# Side-chain changes in a minibinder against a STAS/SEC14 domain protein

A glycine, the one amino acid without a side chain, sits among hydrophobic neighbours on a helix in the binding site of this target, a STAS/SEC14 domain-containing protein from Gammaproteobacteria.

Target sequence: MTPNYDISQDDHNITWVVLHEPHSLDDLIEVVADVADNYPNRLRLYDMRKFTFNLSSEDVQAISEFGKIKFKNPGRIALLVKDKLSFGIMRIFEAHRSQAGIARIRVFWEDAEAINWLRQEAKDMDATD

Starting minibinder, 63 residues: MDEQFEELLEALAEGGFTESEIRRLRDYAVDAARRAGGGDIEAYRAIYEALRELVELAREENQ

A model of the two together, with the target as the first chain:
Amino acid sequence: MTPNYDISQDDHNITWVVLHEPHSLDDLIEVVADVADNYPNRLRLYDMRKFTFNLSSEDVQAISEFGKIKFKNPGRIALLVKDKLSFGIMRIFEAHRSQAGIARIRVFWEDAEAINWLRQEAKDMDATD
Amino acid sequence: MDEQFEELLEALAEGGFTESEIRRLRDYAVDAARRAGGGDIEAYRAIYEALRELVELAREENQ
Repeated sequence: MTPNYDISQDDHNITWVVLHEPHSLDDLIEVVADVADNYPNRLRLYDMRKFTFNLSSEDVQAISEFGKIKFKNPGRIALLVKDKLSFGIMRIFEAHRSQAGIARIRVFWEDAEAINWLRQEAKDMDATD
Repeated sequence: MDEQFEELLEALAEGGFTESEIRRLRDYAVDAARRAGGGDIEAYRAIYEALRELVELAREENQ
């Protein structure tokens, strides 16, 4: 099965993951593994604006748990969406917070807002050091 | 889930969400509440806030 995603890194230590077309659970597990293994930046932006959301709540939770295992020092994760259903699903997921060691997740409509929020973590971390 | 939850889902229907979309949102919300358990008041509040935000968005689009 050929993955339908693109990964890149920018000059601000953000890993960009652009998801295309619907993905199965196994496909998204592969995405998370690829990012964790090959793109070590703490800050991640998942662009879901071309992604048709077809996962169950259980599937999303499984992806989240896998990511918690794979990322040792997680930073903020931004999710970009284009429709109300995706926004609502991700907002519910975002609201379901668990542990201090879990990467902070937030959903956005616009990439500029997501980028600003991701870069704020770097500033916050520097200020506390 | 309680009467407040069902009122929020009804508001989403009035705001233009389809029954299929509402069923999916319900499934996600119910699962999130189940995983939070009975003692996690902050998780329950956050789920309800997410639904209220969606109702607000839906009402703005119907203005």

Nothing here is measured in a laboratory: the structures are computed, and each effect is judged from the predicted interface. Each mutant is built on, and compared with, the best design so far, called the working design.

## Gly15→Tyr, Ala29→Ile, Ala32→Thr and Glu53→Trp

Binder Gly15 in helix 1 grazes target Lys84. In helix 2, Ala29 grazes target Ile92 and Ala32 rests against target His96. Glu53 in helix 3 meets target Phe87 and forms a salt bridge with target Arg91.

The modelled interface deteriorates sharply, and the binder can no longer be placed reliably. All four side chains grow, so crowding is plausible, but no single change can be blamed.

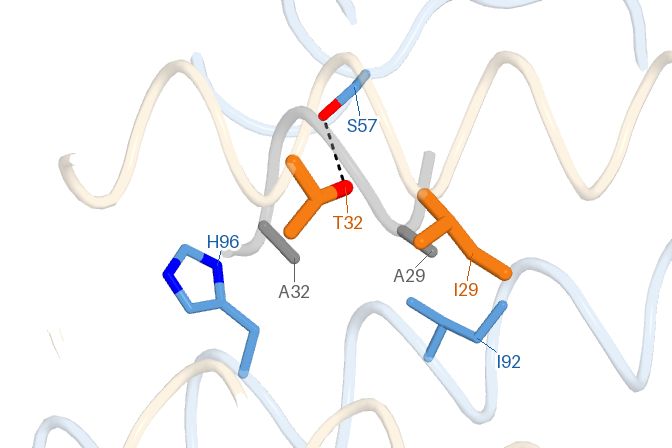
Ala32→Thr and Ala29→Ile near target Ser57, Ile92 and His96, with old side chains gray, new ones orange and target residues blue. The close-ups each come from a single predicted structure, whose polar contacts are dashed; a bond that most other predictions lack is treated as absent in the text.

## Arg24→Met and Leu57→Ile

Binder Arg24 in helix 2 hydrogen-bonds to the target backbone at Phe53 and Leu55, while Leu57 in helix 3 touches target Phe87.

The pair is predicted to boost binding and enters the working design. Met24 lies against target Phe53, Leu85 and Ile89, and Ile57 reaches target Lys84, Phe87 and Trp109. Both changes extend nonpolar contact, so either could account for the gain.

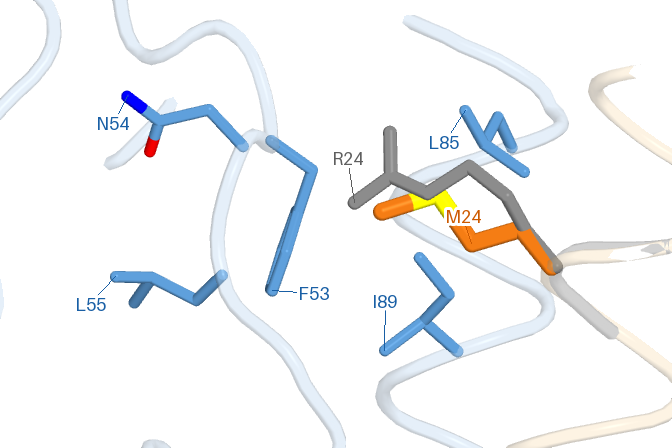
Arg24→Met beside target Phe53, Leu55, Leu85 and Ile89.

## Ile47→Tyr and Leu54→Gln

In binder helix 3, Ile47 brushes target Ala95, and Leu54 sits against target Lys84 and Gly88.

Predicted binding is much weaker, and the mutant is dropped. Tyr47 contacts target Ile92 and Ala95 and hydrogen-bonds to target His96. Gln54 meets target Phe87 and Gly88, and binder Met24 loses target Phe53. Burying a polar amide over the glycine may be costly, or the tyrosine may displace the binder.

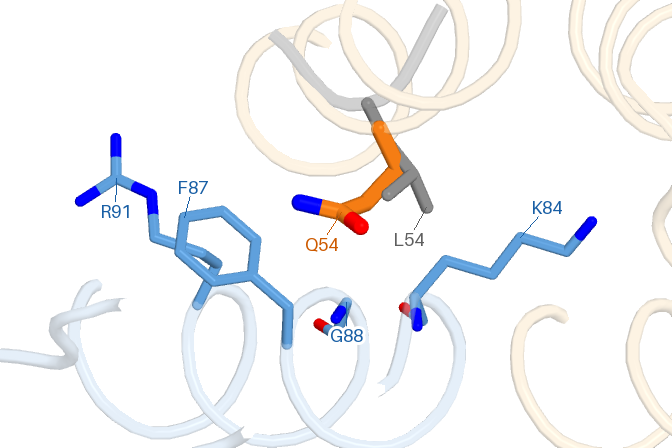
Leu54→Gln beside target Lys84, Phe87, Gly88 and Arg91.

## Tyr28→Gln and Ala50→Asp

Binder Tyr28 in helix 2 nestles among target Ser56, Ser57, Val60, Ile89 and Ile92, hydrogen-bonding to the target backbone at Leu55 and Ser56. Ala50 in helix 3 touches target Arg91.

These changes greatly diminish predicted binding and are discarded. Gln28 retains only target Ser57 and Ile89, and binder Asp31 loses its hydrogen bond to that serine. Asp50 gains a salt bridge with target Arg91, but this apparently cannot offset losing the ring or confining a charge within the interface.

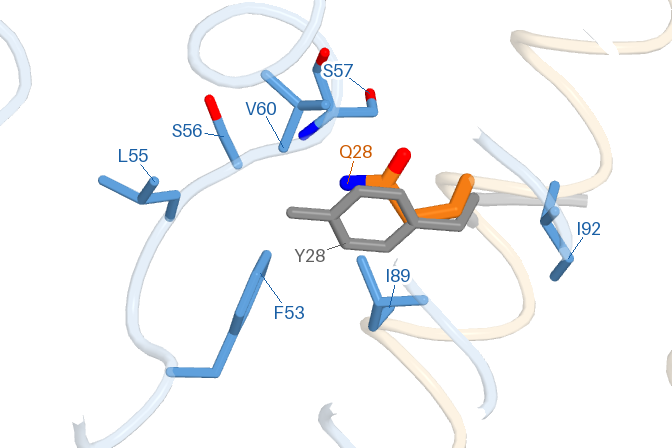
Tyr28→Gln among target Ser56, Ser57, Val60, Ile89 and Ile92.

## Ala43→Ile and Leu54→Trp

Binder Ala43, early in helix 3, makes only glancing contact with target Ala95, while Leu54 covers target Lys84 and Gly88.

The modelled interface deteriorates severely, so neither change is kept. No dependable complex emerges. Glycine lets a partner helix approach closely, and tryptophan may be too large for that spacing, although Ile43 could also contribute.

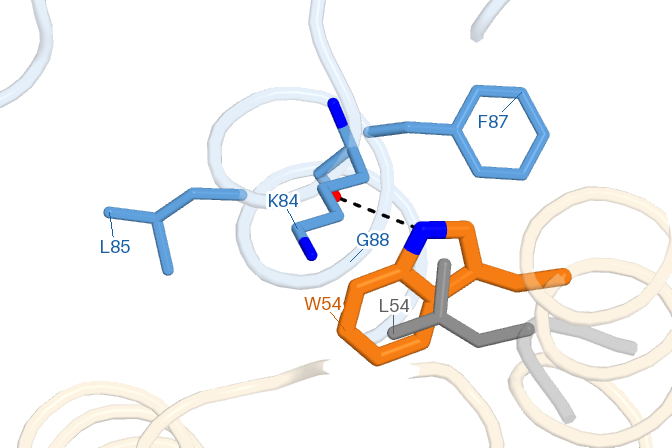
Leu54→Trp near target Lys84, Leu85, Phe87 and Gly88.

## Tyr28→Arg and Glu61→Lys

Binder Tyr28 fills the pocket bounded by target Ser56, Val60 and Ile89. Glu61, late in helix 3, forms a salt bridge with target Lys84.

Binding is predicted to be far weaker, and the working design stands. The binder's position is uncertain, but chemistry suggests two penalties: Arg28 brings charge to a partly hydrophobic pocket, and Lys61 would face another lysine.

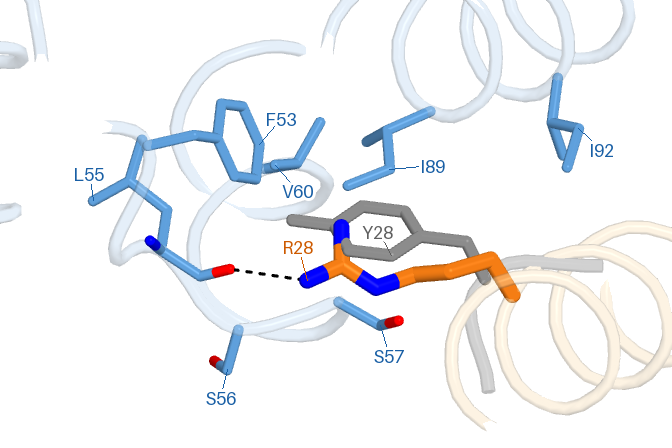
Tyr28→Arg near target Phe53, Val60, Ile89 and Ile92.

## Tyr28→Phe and Glu53→Tyr

Binder Tyr28 hydrogen-bonds to the backbone of target Leu55 and Ser56, and binder Glu53 pairs with target Arg91 beside Phe87.

Predicted binding is essentially unchanged, and the mutant is not adopted. Phe28 loses the hydrogen bonds but keeps the pocket and adds target Phe53. Tyr53 stays on target Phe87 and trades the salt bridge for a hydrogen bond to target Trp109. The ring at position 28 seems to matter more than its hydroxyl, though opposing effects could be cancelling.

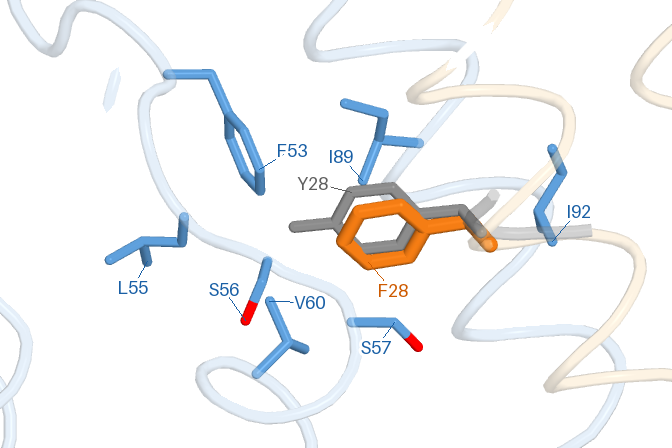
Tyr28→Phe among target Phe53, Leu55, Ser56, Val60 and Ile89.

## Tyr28→His and Tyr48→Met

Binder Tyr28 spans the pocket from the backbone of target Leu55 to target Ile92, whereas Tyr48 in helix 3 has no lasting target contact.

The modelled interface improves, and both changes are carried forward. His28 keeps the pocket contacts and the hydrogen bond to target Leu55, and adds target Phe53. Binder Ala32 and Ala43 gain contact with target His96 and Gln99, respectively. A smaller ring that still hydrogen-bonds may seat the binder more closely, though Met48 could act through the fold.

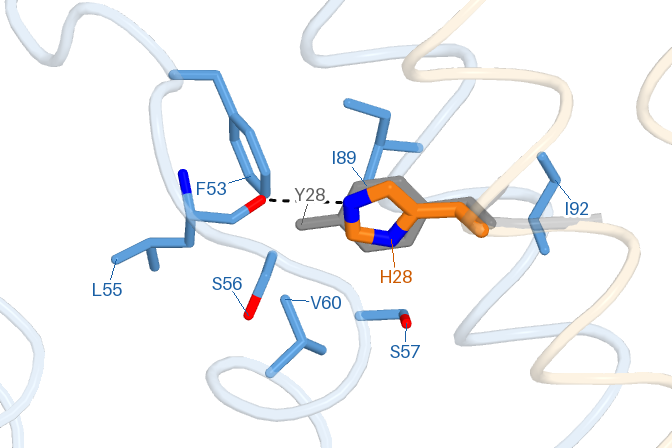
Tyr28→His among target Phe53, Leu55, Val60, Ile89 and Ile92.

## Glu21→Gln and Glu42→Pro

Binder Glu21 in helix 2 leans on target Leu85, and Glu42, near the start of helix 3, skims target Gln99.

The modelled interface holds about level, leaving the working design as it is. Gln21 still meets target Leu85, while Pro42 makes no persistent contact. A close approach of like charges, binder Asp31 and target Glu58, disappears without evident benefit.

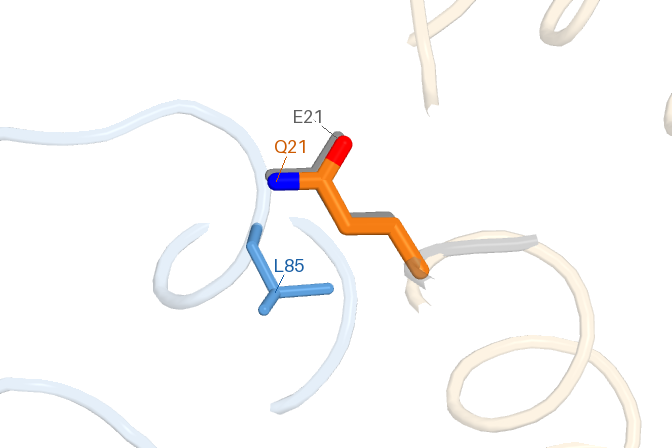
Glu21→Gln beside target Leu85.

## Glu21→Gln, Asp40→Asn, Glu42→Pro and Glu61→Asp

Binder Glu21 and Glu42 again start beside target Leu85 and Gln99. Asp40, in a binder loop, makes no regular target contact, and Glu61 both leans on and salt-bridges target Lys84.

Predicted binding is stronger, and all four changes join the working design. Asp61 keeps only the salt bridge, and the other three form nothing new, so the contacts do not explain the gain. The previous mutant points to Asn40, Asp61 or their combination with the other two changes.

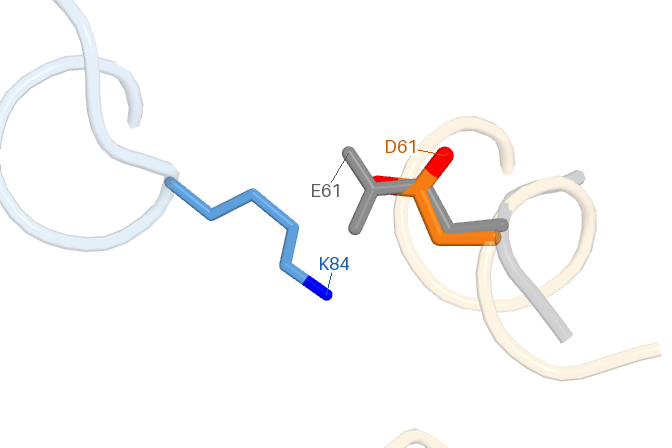
Glu61→Asp beside target Lys84.

## Glu53→Ser and Leu54→Phe

Binder Glu53 engages target Phe87 and Arg91, and its neighbour Leu54 lies over target Lys84 and Gly88.

A large loss of binding is predicted, and the pair is set aside. Ser53 hydrogen-bonds to target Arg91 but leaves target Phe87, which Phe54 now touches. Binder Ile57 loses target Lys84. The added ring may lift helix 3, and the missing salt bridge may add to the cost.

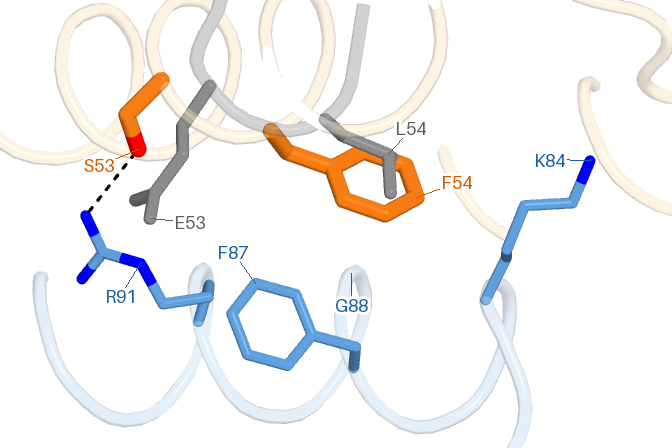
Leu54→Phe and Glu53→Ser beside target Lys84, Phe87, Gly88 and Arg91.

## Met24→Arg, Pro42→Glu, Ile57→Leu and Asp61→Glu

These changes restore four starting residues. Binder Met24 touches target Phe53, Pro42 skims target Gln99, Ile57 meets target Lys84, Phe87 and Trp109, and Asp61 pairs with that lysine.

The modelled interface deteriorates, so the reversions are not kept. Arg24 hydrogen-bonds to the backbone of target Phe53, Glu61 maintains the salt bridge, and Leu57 retains only target Phe87. Reduced nonpolar contact at binder positions 24 and 57 is a likely cause, mirroring the earlier gain.

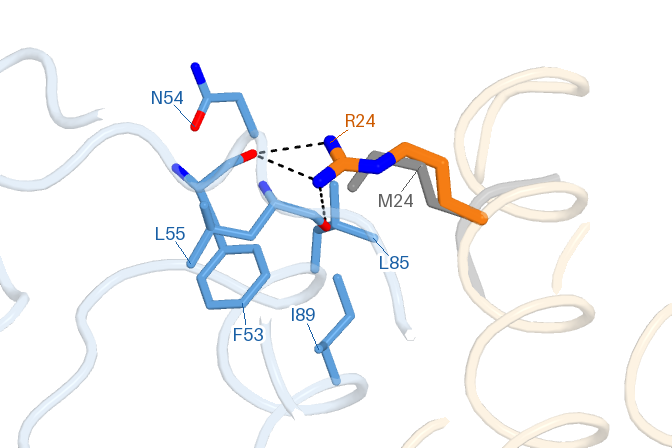
Met24→Arg beside target Phe53, Asn54, Leu85 and Ile89.

## Ala32→Lys and Leu54→Arg

Binder Ala32 touches target His96 and hydrogen-bonds to it through its own backbone. Binder Leu54 rests on target Lys84 and Gly88.

Predicted binding falls steeply, and the mutant is rejected. There is no trustworthy arrangement to inspect, but Arg54 would put bulk and positive charge between target Lys84 and Arg91, and Lys32 might be costly to bury.

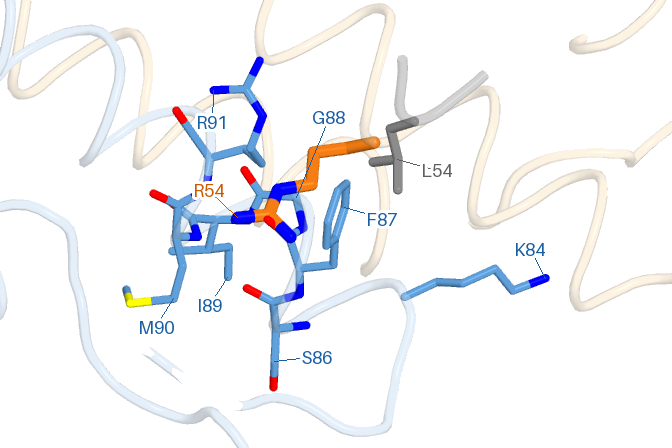
Leu54→Arg, overlaid on the working design's pose, near target Lys84, Phe87, Gly88 and Arg91.

## Ala32→Trp and Ala33→Ile

In binder helix 2, Ala32 contacts only target His96, and Ala33 has no consistent target partner.

This mutant is predicted to boost binding and becomes the working design. Trp32 spreads across target Ser57, Val60, Gln61, Ile92, Phe93 and His96. Binder Arg35 gains a hydrogen bond to target Ser57, and binder Ile47 reaches target Ile92. The indole probably fills a groove between two target helices that alanine leaves open, although its effect is not separated from that of Ile33.

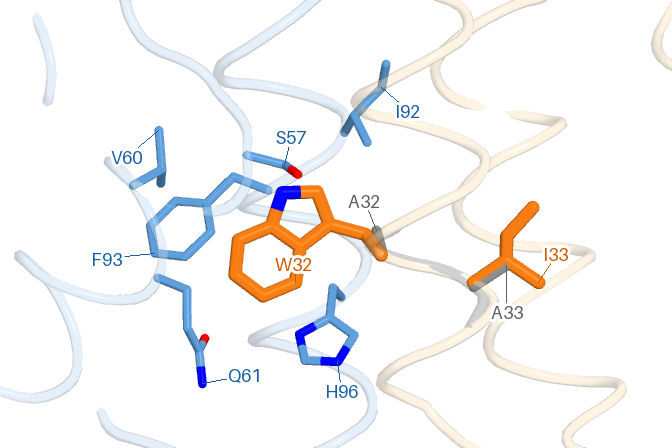
Ala32→Trp and Ala33→Ile near target Val60, Gln61, Ile92, Phe93 and His96.

## Ile47→Lys and Leu54→Tyr

Binder Ile47 now rests against target Ile92, with Leu54 still over target Lys84 and Gly88.

The modelled interface deteriorates drastically, and both changes are abandoned. The binder finds no convincing placement. Lysine would bring charge to a hydrophobic contact, and tyrosine may crowd the glycine, as suspected for the other rings at position 54.

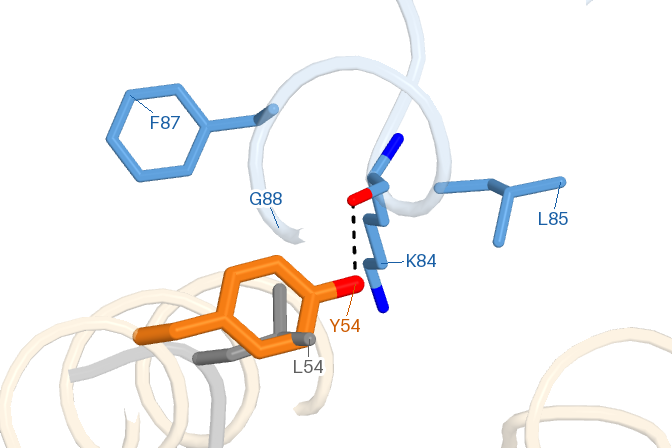
Leu54→Tyr near target Lys84, Leu85, Phe87 and Gly88.

## Phe17→Glu, Gln21→Phe, Asp27→Asn and Ile57→Tyr

Phe17, in a binder loop, lies against target Lys84. In helix 2, Gln21 touches target Leu85 and Asp27 grazes target Ser57. Binder Ile57 meets target Lys84, Phe87 and Trp109.

Predicted binding is far weaker, and the working design is retained. Glu17 salt-bridges target Lys84, Phe21 touches target Lys84 and Leu85, and Asn27 makes no stable contact. Tyr57 hydrogen-bonds to target Trp109 but leaves the lysine. Binder Met24, Leu25 and His28 all lose interactions, suggesting that the new contacts come at the expense of how helix 2 sits.

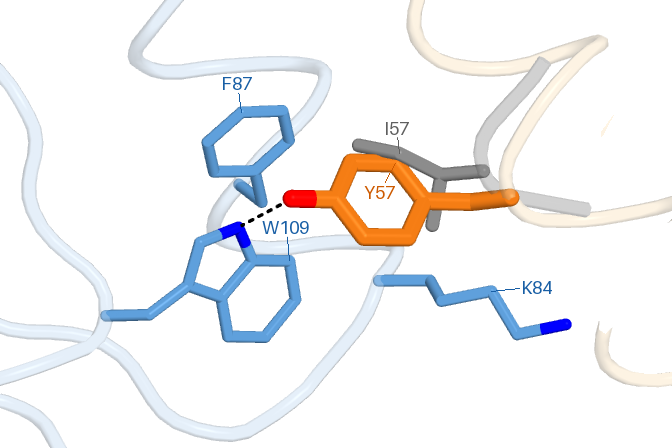
Ile57→Tyr beside target Lys84, Phe87 and Trp109.

## The resulting design and what the target favors

The best design overall is the Ala32→Trp and Ala33→Ile mutant, which also carries Glu21→Gln, Arg24→Met, Tyr28→His, Asp40→Asn, Glu42→Pro, Tyr48→Met, Leu57→Ile and Glu61→Asp. Its predicted binding is far stronger than that of the starting design, and its interface is modelled with confidence.

Final sequence: MDEQFEELLEALAEGGFTESQIRMLRDHAVDWIRRAGGGNIPAYRAIMEALRELVEIAREDNQ

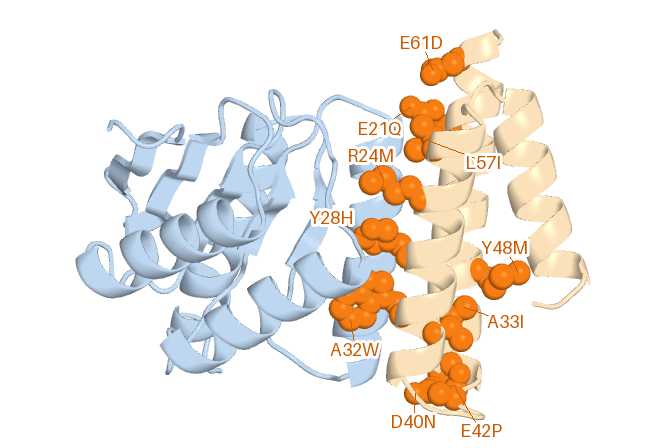
The whole final complex, with the target pale blue, the binder pale orange and side chains that differ from the start as orange spheres.

Every mutant combines changes, so preferences at single positions are inferences. On binder helix 2, the predictions favor a flexible hydrophobic residue at 24 against target Phe53 and Ile89, and a large aromatic at 32 between target Val60 and His96. Position 28 suits a ring, with histidine also bonding to the backbone of target Leu55. Binder Asp31 and Arg35 add hydrogen bonds to target Ser57.

On helix 3, the predictions favor leucine at 54 over target Gly88, isoleucine at 57 against target Phe87 and Trp109, and nonpolar Ile47 and small Ala50 beside target Ile92. Acidic residues at binder positions 53 and 61 complement target Arg91 and Lys84, although tyrosine appears tolerated at 53.

The predictions argue against replacing the binder's ring at 28 with glutamine or arginine, or facing target Lys84 with positive charge. Most consistently, they disfavor aromatic, polar or charged replacements for binder Leu54, opposite the target's glycine.